# Side-chain requirements of a nanobody designed against RsfS

The surface covered by the nanobody on the bacterial ribosomal silencing factor RsfS comprised the N-terminal helix, the C-terminal strand and neighbouring strand and loop residues. All structures and changes in binding described here were predicted by computation, and none was measured.

Target sequence: MVRPKTIAKFMLEKKATNIKIFDVRKITSITDFFIVCDASSEPQIKAILNHVSRSLKKKGMRPVNIEGQDRNDWVLIDYFDFIIHIFSEDKRAFYDIDRLWADAKITHIEDQDEK

Starting nanobody: QVQLVESGGGLVQAGDSLRLSCAASGRTFSELSMAWFRQAPGKEREFVAAITADGRIAYYADSVRGRFTISKDNAKNTVNLRMNSLKSEDTAIYYCAAIDADEFGQFDPSSGNYYWGQGTQVTVSS

The two are predicted to dock like this:
């Protein structure tokens, strides 16, 4: 079983920002977790998508569904027990996923400084 | 197998800072992910912050992000929690916790095989 923190690590490896884990197990039946991040460009969205999906495939996981692969502002990857969202930075607030799930337990992920 | 001892708690005023420390013994500390949890009176124990065994990734609950900083010193076998801009809502018993790096993945106190310290009281007066 792959843990939400592992997804966040894969996102960090492609320099995703504003990474959050939403624990929604007590507020919806859609999934257990949302793992959300921002990207600064379309090429970075694709890099994050490819890296995360390939890394999970190596762990024996395949998505139920992928939406938005042909878009430049939002990609969703559904793994049943968790759903991954990759946003362009400028569209993160427009889609307002953070406000929609504000009642979830939210964990923030930070890459520690070398200092 | 692992012994954890918290220190640094006390009574402070809202807006103050406080530094908690947790000393670990009994296992190879560099292989442990470390966390802080807290429990206020009448509430369930809740996640505050965690740090990976190699110290490279930190995780924070929404309620403390930007105010609290977790750090890990593998040479001294300690994990620290610097708490800035304390609020009355931060009043709780703070528990140091450890888990094997391979088992670290969720932030519920019941979802992993955590080793627990005895806790240190932090009280924030308004």
């Amino acid at each position: 079983m792959v843990r939400p923190k592992t997804i966040a690590k894969f996102m960090l490896e492609k320099k995703a920002t504003n990474i959050k884990i939403f624990d929604v197990r007590k507020i919806t039946s859609i999934t257990d977790f949302f793992i959300v991040c921002d990207a600064s460009s379309e090429p970075q969205i694709k890099a994050i998508l490819n890296h995360v999906s390939r890394s999970l495939k190596k762990k024996g996981m395949r998505p139920v569904n992928i939406e938005g692969q042909d878009r430049n502002d939002w990609v969703l990857i559904d793994y049943f027990d968790f759903i991954i969202h990759i946003f362009s930075e400028d569209k993160r607030a427009f889609y307002d996923i953070d406000r929609l799930w504000a009642d979830a337990k939210i964990t923030h992920i930070e890459d520690q400084d070398e200092k | 197998q692992v012994q954890l001892v918290e220190s640094g708690g006390g009574l402070v005023q809202a807006g103050d800072s406080l530094r908690l420390s947790c000393a670990a013994s009994g296992r190879t500390f560099s292989e442990l992910s470390m966390a802080w949890f807290r429990q206020a009176p009448g509430k369930e124990r809740e996640f505050v912050a965690a740090i990976t065994a190699d110290g490279r990734i930190a995780y924070y609950a929404d309620s403390v992000r930007g105010r609290f900083t977790i750090s890990k010193d593998n040479a001294k076998n300690t994990v620290n929690l610097r708490m800035n801009s304390l609020k009355s809502e931060d009043t709780a018993i703070y528990y140091c916790a450890a888990i094997d790096a391979d088992e670290f993945g969720q932030f519920d106190p019941s979802s992993g095989n955590y080793y627990w310290g005895q806790g240190t009281q932090v009280t924030v007066s308004s």

Residues are numbered sequentially along each chain, without an antibody numbering scheme. Initially, the nanobody's CDR2 and adjoining framework paired through backbone hydrogen bonds with the target's Ile106, His108, Glu110 and Gln112, while CDR3 reached its Arg3, Lys5 and Arg25. Each step edited the best design so far, termed the parent.

## 1. Phe104→Glu/Gln106→Asn

The CDR3 edits Phe104→Glu/Gln106→Asn gave a design expected to be a stronger binder, which became the parent. Phe104 had packed against and hydrogen-bonded to the target's Lys5. Glu104 retained the packing, moved its backbone hydrogen bond to Arg3, and added a hydrogen bond to Thr6 and a salt bridge with Lys9. Asn106 only grazed the target's Arg3 and Pro4, relinquishing contacts with Arg25 and Phe33, and the binder's Glu103 lost its bond to Arg3. An acid plausibly suited this basic helix, although the paired edits could not be credited separately.

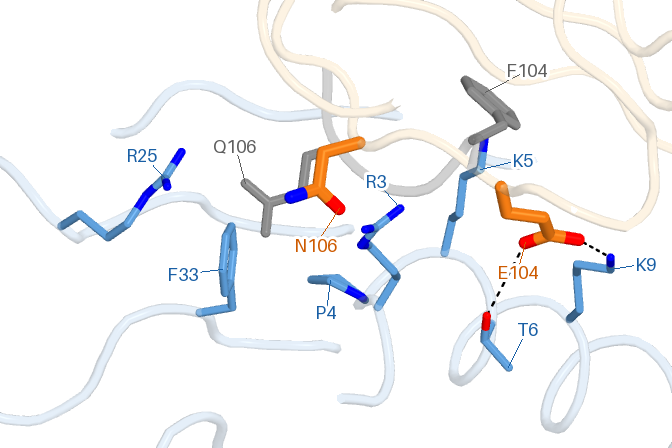
Phe104→Glu/Gln106→Asn near the target's Arg3, Lys5, Lys9 and Arg25, with old side chains gray, new ones orange and target residues blue. Only one of the repeated predictions is pictured each time, with dashes for its possible hydrogen bonds; only those that persist from model to model count as bonds in the text.

## 2. Tyr59→Trp

Tyr59→Trp, in CDR2, was far inferior by the score. The tyrosine had rested against the target's Lys5, Thr107 and Ile109, between helix and strand. The variant could not be placed reliably, so poor accommodation of the larger indole remained a conjecture.

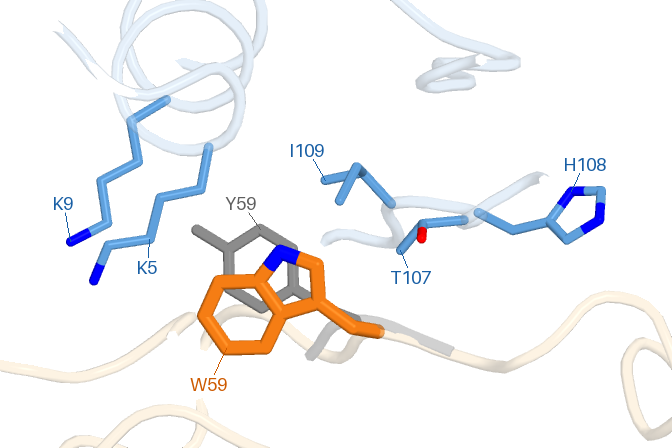
Tyr59→Trp beside the target's Lys5, Thr107 and Ile109.

## 3. Ile57→Lys/Glu104→Phe

With Ile57→Lys/Glu104→Phe, spanning CDR2 and CDR3, the nanobody was expected to be a much weaker binder. No dependable complex emerged. Ile57 had packed against the target's Lys9 and Leu12, and Glu104 had formed a salt bridge with the same lysine. Adding a positive charge there and removing a negative one could each have been responsible.

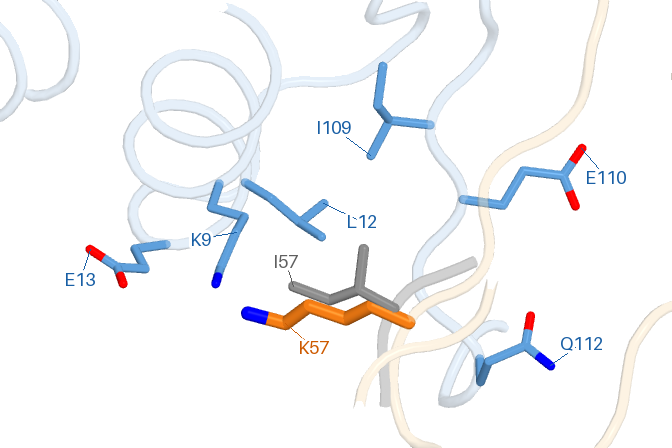
Ile57→Lys, overlaid on the parent's pose, near the target's Lys9, Leu12 and Ile109.

## 4. Ile57→Asn

Ile57→Asn alone was markedly inferior by the score. Its binding mode was again uncertain. Asparagine is uncharged and close to isoleucine in size, which suggested that the target's Leu12 and the aliphatic stem of Lys9 called for a hydrophobic partner.

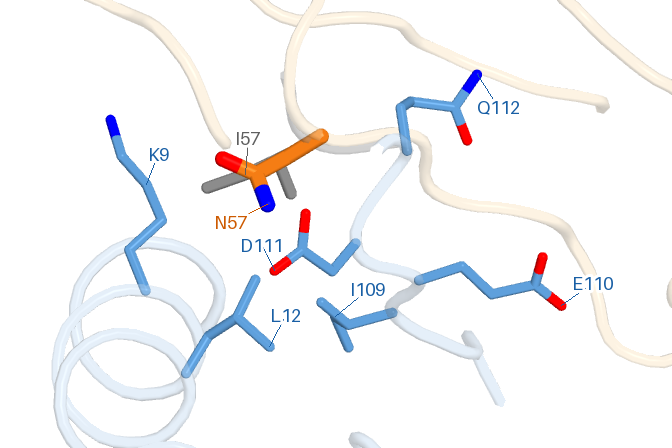
Ile57→Asn, overlaid on the parent's pose, near the target's Lys9, Leu12 and Ile109.

## 5. Asn106→Gly

The CDR3 edit Asn106→Gly was superior by the score and was carried forward. Asparagine had brushed the target's Arg3 and Pro4, and glycine lay just as lightly against Arg3 and Lys5, while the binder's Glu104 stopped packing on Lys5. These contacts did not explain the gain, though glycine may have eased the loop's conformation.

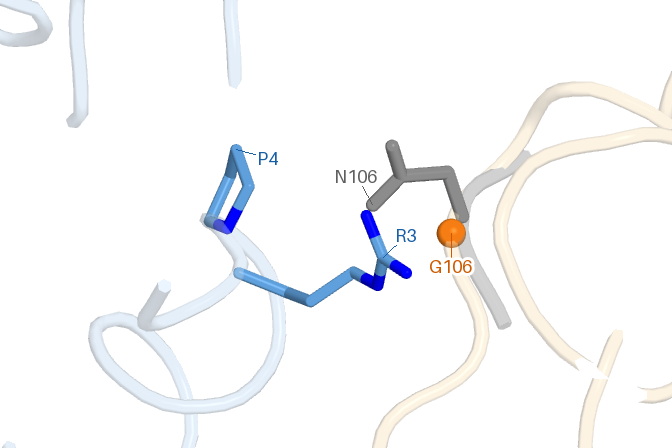
Asn106→Gly near the target's Arg3 and Pro4.

## 6. Gly106→Leu

A weaker binder was expected from Gly106→Leu, and glycine was retained. Leucine made only marginal contact with the target's Lys5. The binder's Glu104 regained its packing on that lysine, but backbone hydrogen bonds from its Gly105 to Lys5 and its Ile70 to Gln112 disappeared. The added bulk apparently disturbed the fit for little return.

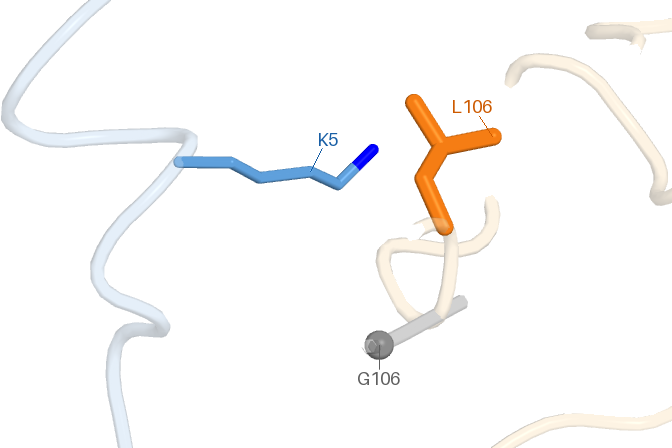
Gly106→Leu near the target's Lys5, with the parent overlaid on the new pose.

## 7. Gly105→Phe

Gly105→Phe, also in CDR3, left the score essentially unchanged and was not adopted. Packing against the target's Lys5 replaced glycine's backbone hydrogen bond to it. The binder's Glu104 gained a salt bridge with Lys5 and its Ser111 a backbone bond to Arg3, while its Glu104 and Ile70 lost backbone bonds to Arg3 and Gln112, respectively. Gains and losses seemed to cancel.

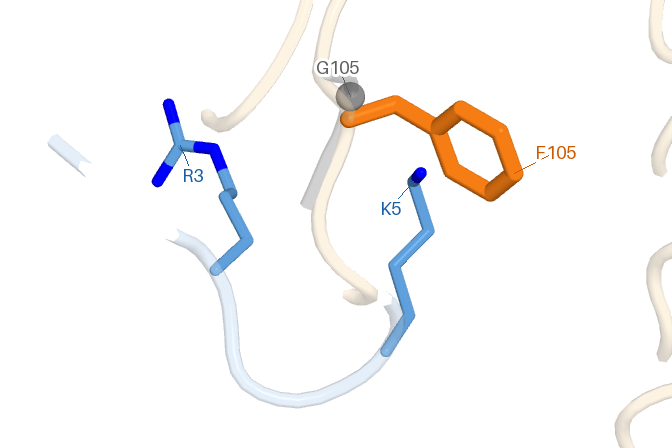
Gly105→Phe beside the target's Arg3 and Lys5.

## 8. Ser111→Asp

Ser111→Asp, later in CDR3, was expected to make a stronger binder and supplied the next parent. Serine had scarcely reached the target's Arg3, whereas aspartate formed a backbone hydrogen bond with it and a salt bridge with Arg25. A carboxylate near two arginines was a likely source of the improvement.

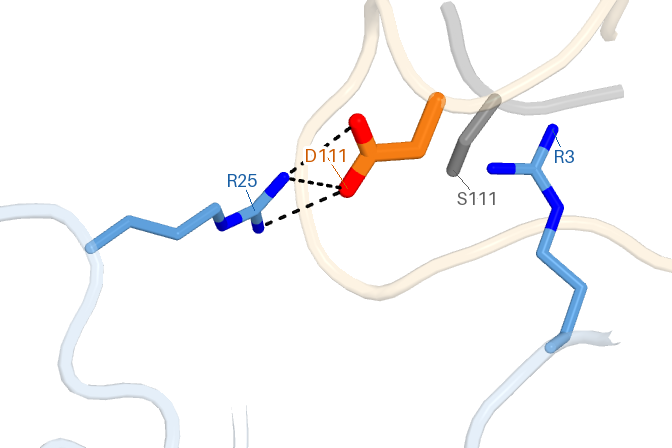
Ser111→Asp with the target's Arg3 and Arg25.

## 9. Arg56→Lys

By the score, the CDR2 edit Arg56→Lys was comparable to the parent, which remained in place. Both residues made the same backbone-to-backbone hydrogen bond with the target's Gln112. That contact does not use the side chain, and the positive charge was also conserved.

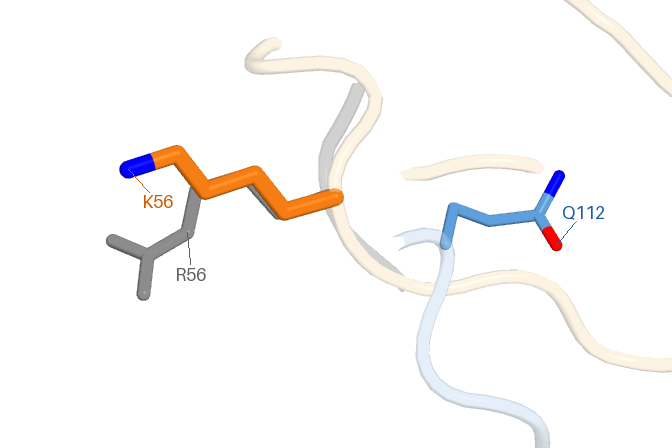
Arg56→Lys beside the target's Gln112.

## 10. Glu103→Asp

Glu103→Asp, in CDR3, proved superior by the score and was kept. Glutamate had only skimmed the target's Arg3, but aspartate formed a salt bridge with it. The binder also gained a salt bridge from Arg56 to the target's Asp113 and a backbone bond from Glu104 to Lys5. With charge unchanged, the shorter side chain presumably positioned its carboxylate better.

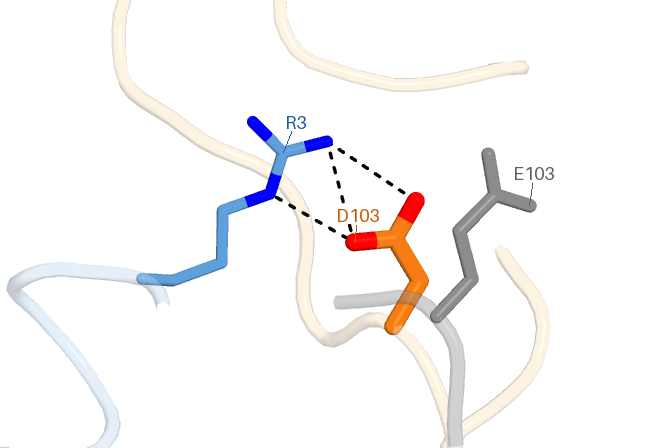
Glu103→Asp beside the target's Arg3.

## 11. Ile51→Thr

Ile51→Thr, in CDR2, was expected to be neither a stronger nor a weaker binder, so isoleucine stayed. Each residue made only glancing contact with the target's Gln112, consistent with a peripheral position at which added polarity mattered little.

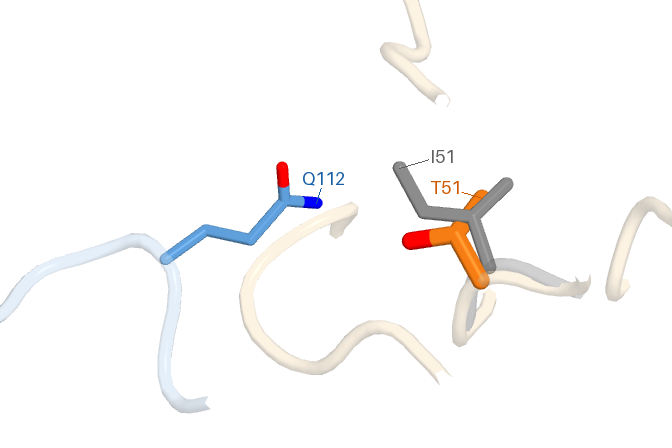
Ile51→Thr near the target's Gln112.

## 12. Tyr59→Leu

The design carrying Tyr59→Leu was expected to be a far weaker binder. In this parent, tyrosine packed against the target's Lys5 and Ile109 and hydrogen-bonded to the Lys5 backbone. Leucine packed on both and on Thr107, but could not make that bond. The binder also lost salt bridges from Glu44 to Lys26 and Glu104 to Lys9, and the bond from Ile70 to Gln112. Taken with the tryptophan result, this suggested that tyrosine's shape and hydroxyl both mattered.

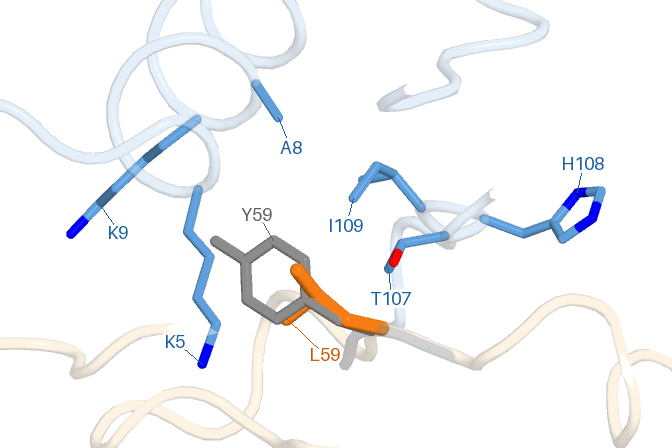
Tyr59→Leu among the target's Lys5, Thr107 and Ile109.

## 13. Glu104→Phe

Made on its own, the reversion Glu104→Phe was greatly inferior by the score. Phenylalanine kept the backbone bond to the target's Lys5 and packed against it, but gave up the packing and salt bridge with Lys9. Among other shifts, the binder's Asp103 lost its bridge to Arg3, while its Asp108 gained one to the target's Lys105. The result supported a role for Glu104 in the gain at step 1.

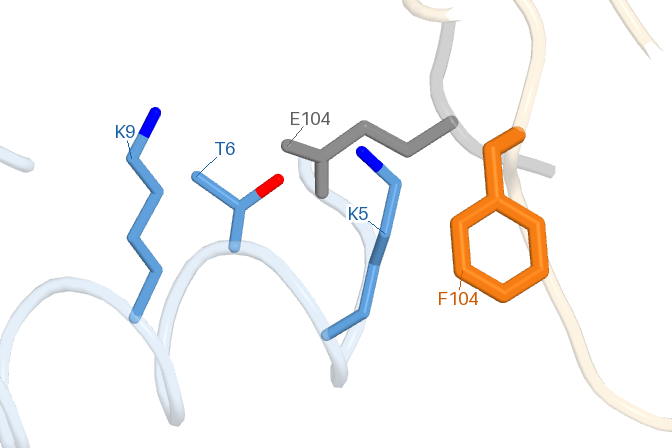
Glu104→Phe beside the target's Lys5, Thr6 and Lys9.

## 14. Glu104→Tyr

Glu104→Tyr was likewise expected to yield a much weaker binder. Tyrosine lost glutamate's contacts with the target's Lys5 and Lys9 and merely grazed Arg3. Salt bridges from the binder's Asp103 and Asp111 vanished too, as did its Phe107 packing on Pro4. A hydroxyl on the ring seemed no substitute for a carboxylate.

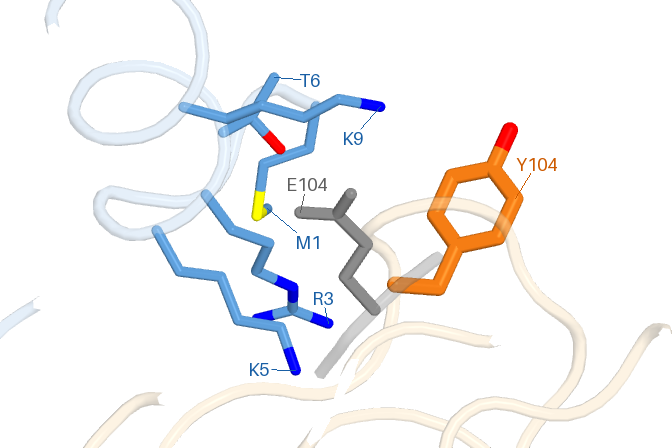
Glu104→Tyr near the target's Arg3, Lys5 and Lys9.

## 15. Asp108→Gln

The score hardly moved with the CDR3 edit Asp108→Gln, and the parent was retained. Aspartate had formed a salt bridge with the target's Arg25 while lying close to the like-charged Asp23. Glutamine only brushed these residues and Lys26, and the binder's Phe107 left Pro4. Relief of repulsion may have offset the lost attraction.

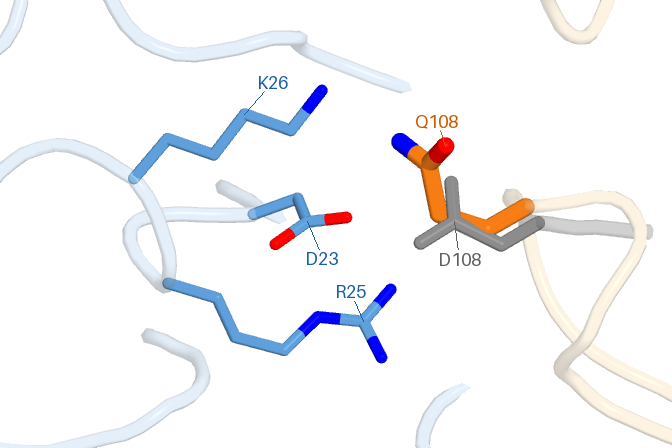
Asp108→Gln near the target's Asp23, Arg25 and Lys26.

## 16. Gly106→Glu

Gly106→Glu was substantially inferior by the score. Glutamate packed on the target's Arg3 and Pro4, going beyond glycine's light contacts, but formed no salt bridge. The binder's Glu44 and Arg56 lost their bridges, and its Tyr59 lost the bond to Lys5. Even beside basic residues, an acid appeared unhelpful at a position that favored having no side chain.

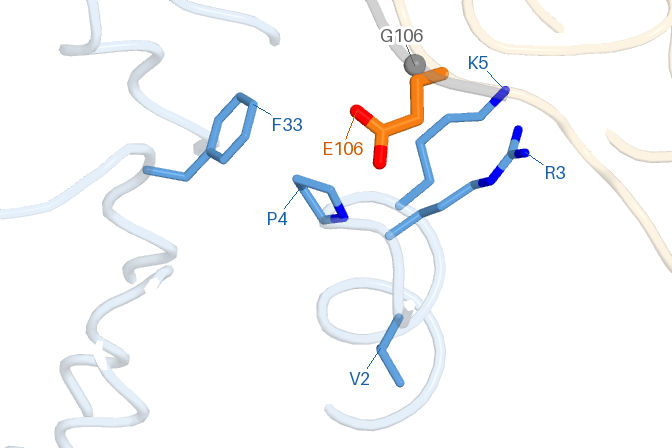
Gly106→Glu beside the target's Arg3, Pro4 and Lys5.

## 17. Asp111→Asn

A much weaker binder was expected when Asp111→Asn neutralized this CDR3 position. Asparagine still hydrogen-bonded to the target's Arg3, but the salt bridge with Arg25 was gone. Because the two side chains are nearly identical in shape, charge was the probable basis of aspartate's advantage, here and over serine.

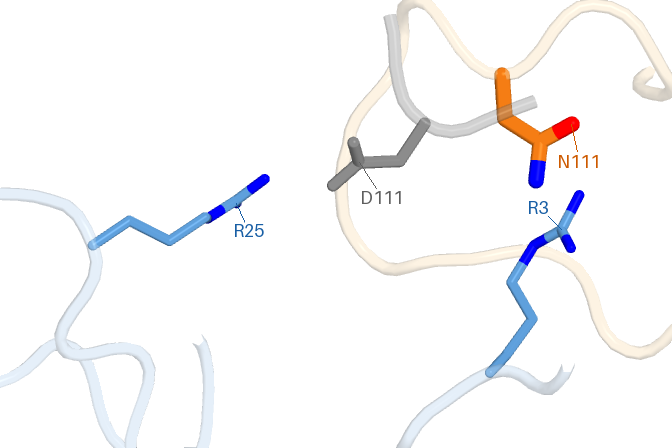
Asp111→Asn with the target's Arg3 and Arg25.

## 18. Glu104→Gln

Glu104→Gln was inferior by the score, though less so than the aromatic replacements. Glutamine only lightly touched the target's Lys5, Thr6 and Lys9, without the backbone bond to Lys5 or the salt bridge to Lys9. Glutamate's shape without its charge thus seemed insufficient.

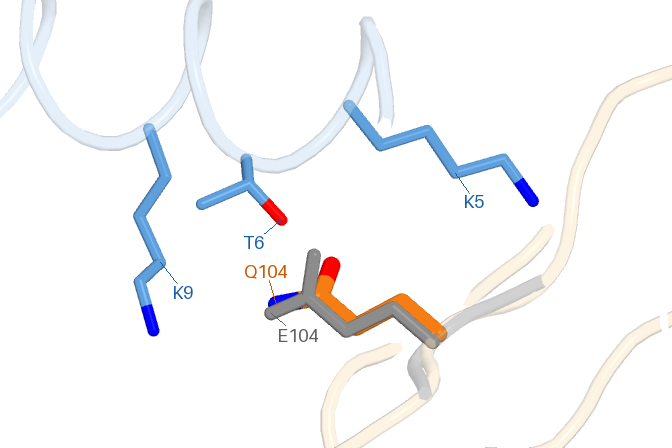
Glu104→Gln near the target's Lys5, Thr6 and Lys9.

## The resulting design and the preferences of RsfS

The best design was that of step 10, which differed from the start by Glu103→Asp/Phe104→Glu/Gln106→Gly/Ser111→Asp. It was far superior to the start by the score, and its interface was predicted with confidence.

Final nanobody: QVQLVESGGGLVQAGDSLRLSCAASGRTFSELSMAWFRQAPGKEREFVAAITADGRIAYYADSVRGRFTISKDNAKNTVNLRMNSLKSEDTAIYYCAAIDADDEGGFDPSDGNYYWGQGTQVTVSS

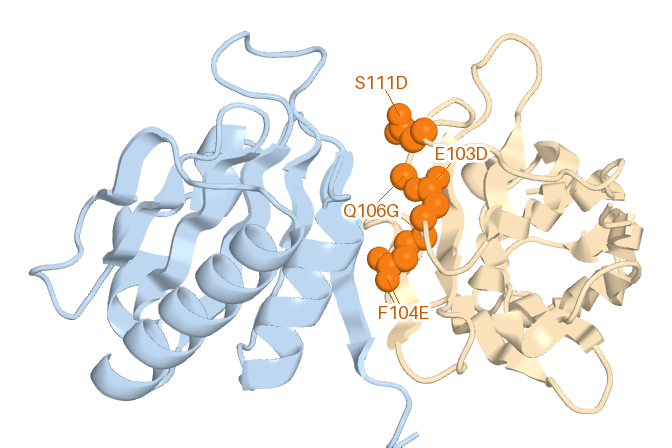
The final complex, with the target pale blue, the binder pale orange and side chains differing from the start as orange spheres.

The predictions favored a binder that paired with the target's C-terminal strand and presented acids to the basic patch nearby. Backbone bonds from the binder's Arg56, Ala58, Tyr60 and Asp62 held the strand, supported by a salt bridge from its Arg65 to Glu110, while its Phe107 packed on the target's Pro4, Lys5, Ile21 and Thr107. Of these binder positions, only 56 was varied.

The preferred side chains were isoleucine at 57, against the target's Lys9, Leu12 and Ile109, and tyrosine at 59, between helix and strand. In CDR3, the predictions favored Asp103 facing the target's Arg3, Glu104 facing Lys9 and Asp111 facing Arg25, with glycine at 106. Binder positions 51, 56, 105 and 108 each tolerated the one replacement tried.

The changes to avoid were a polar residue at 57, tryptophan or leucine at 59, a larger residue at 106, and neutralization of 104 or 111. Negative charge appeared to help where it met a basic partner without a competing acid nearby or a disturbance of the loop.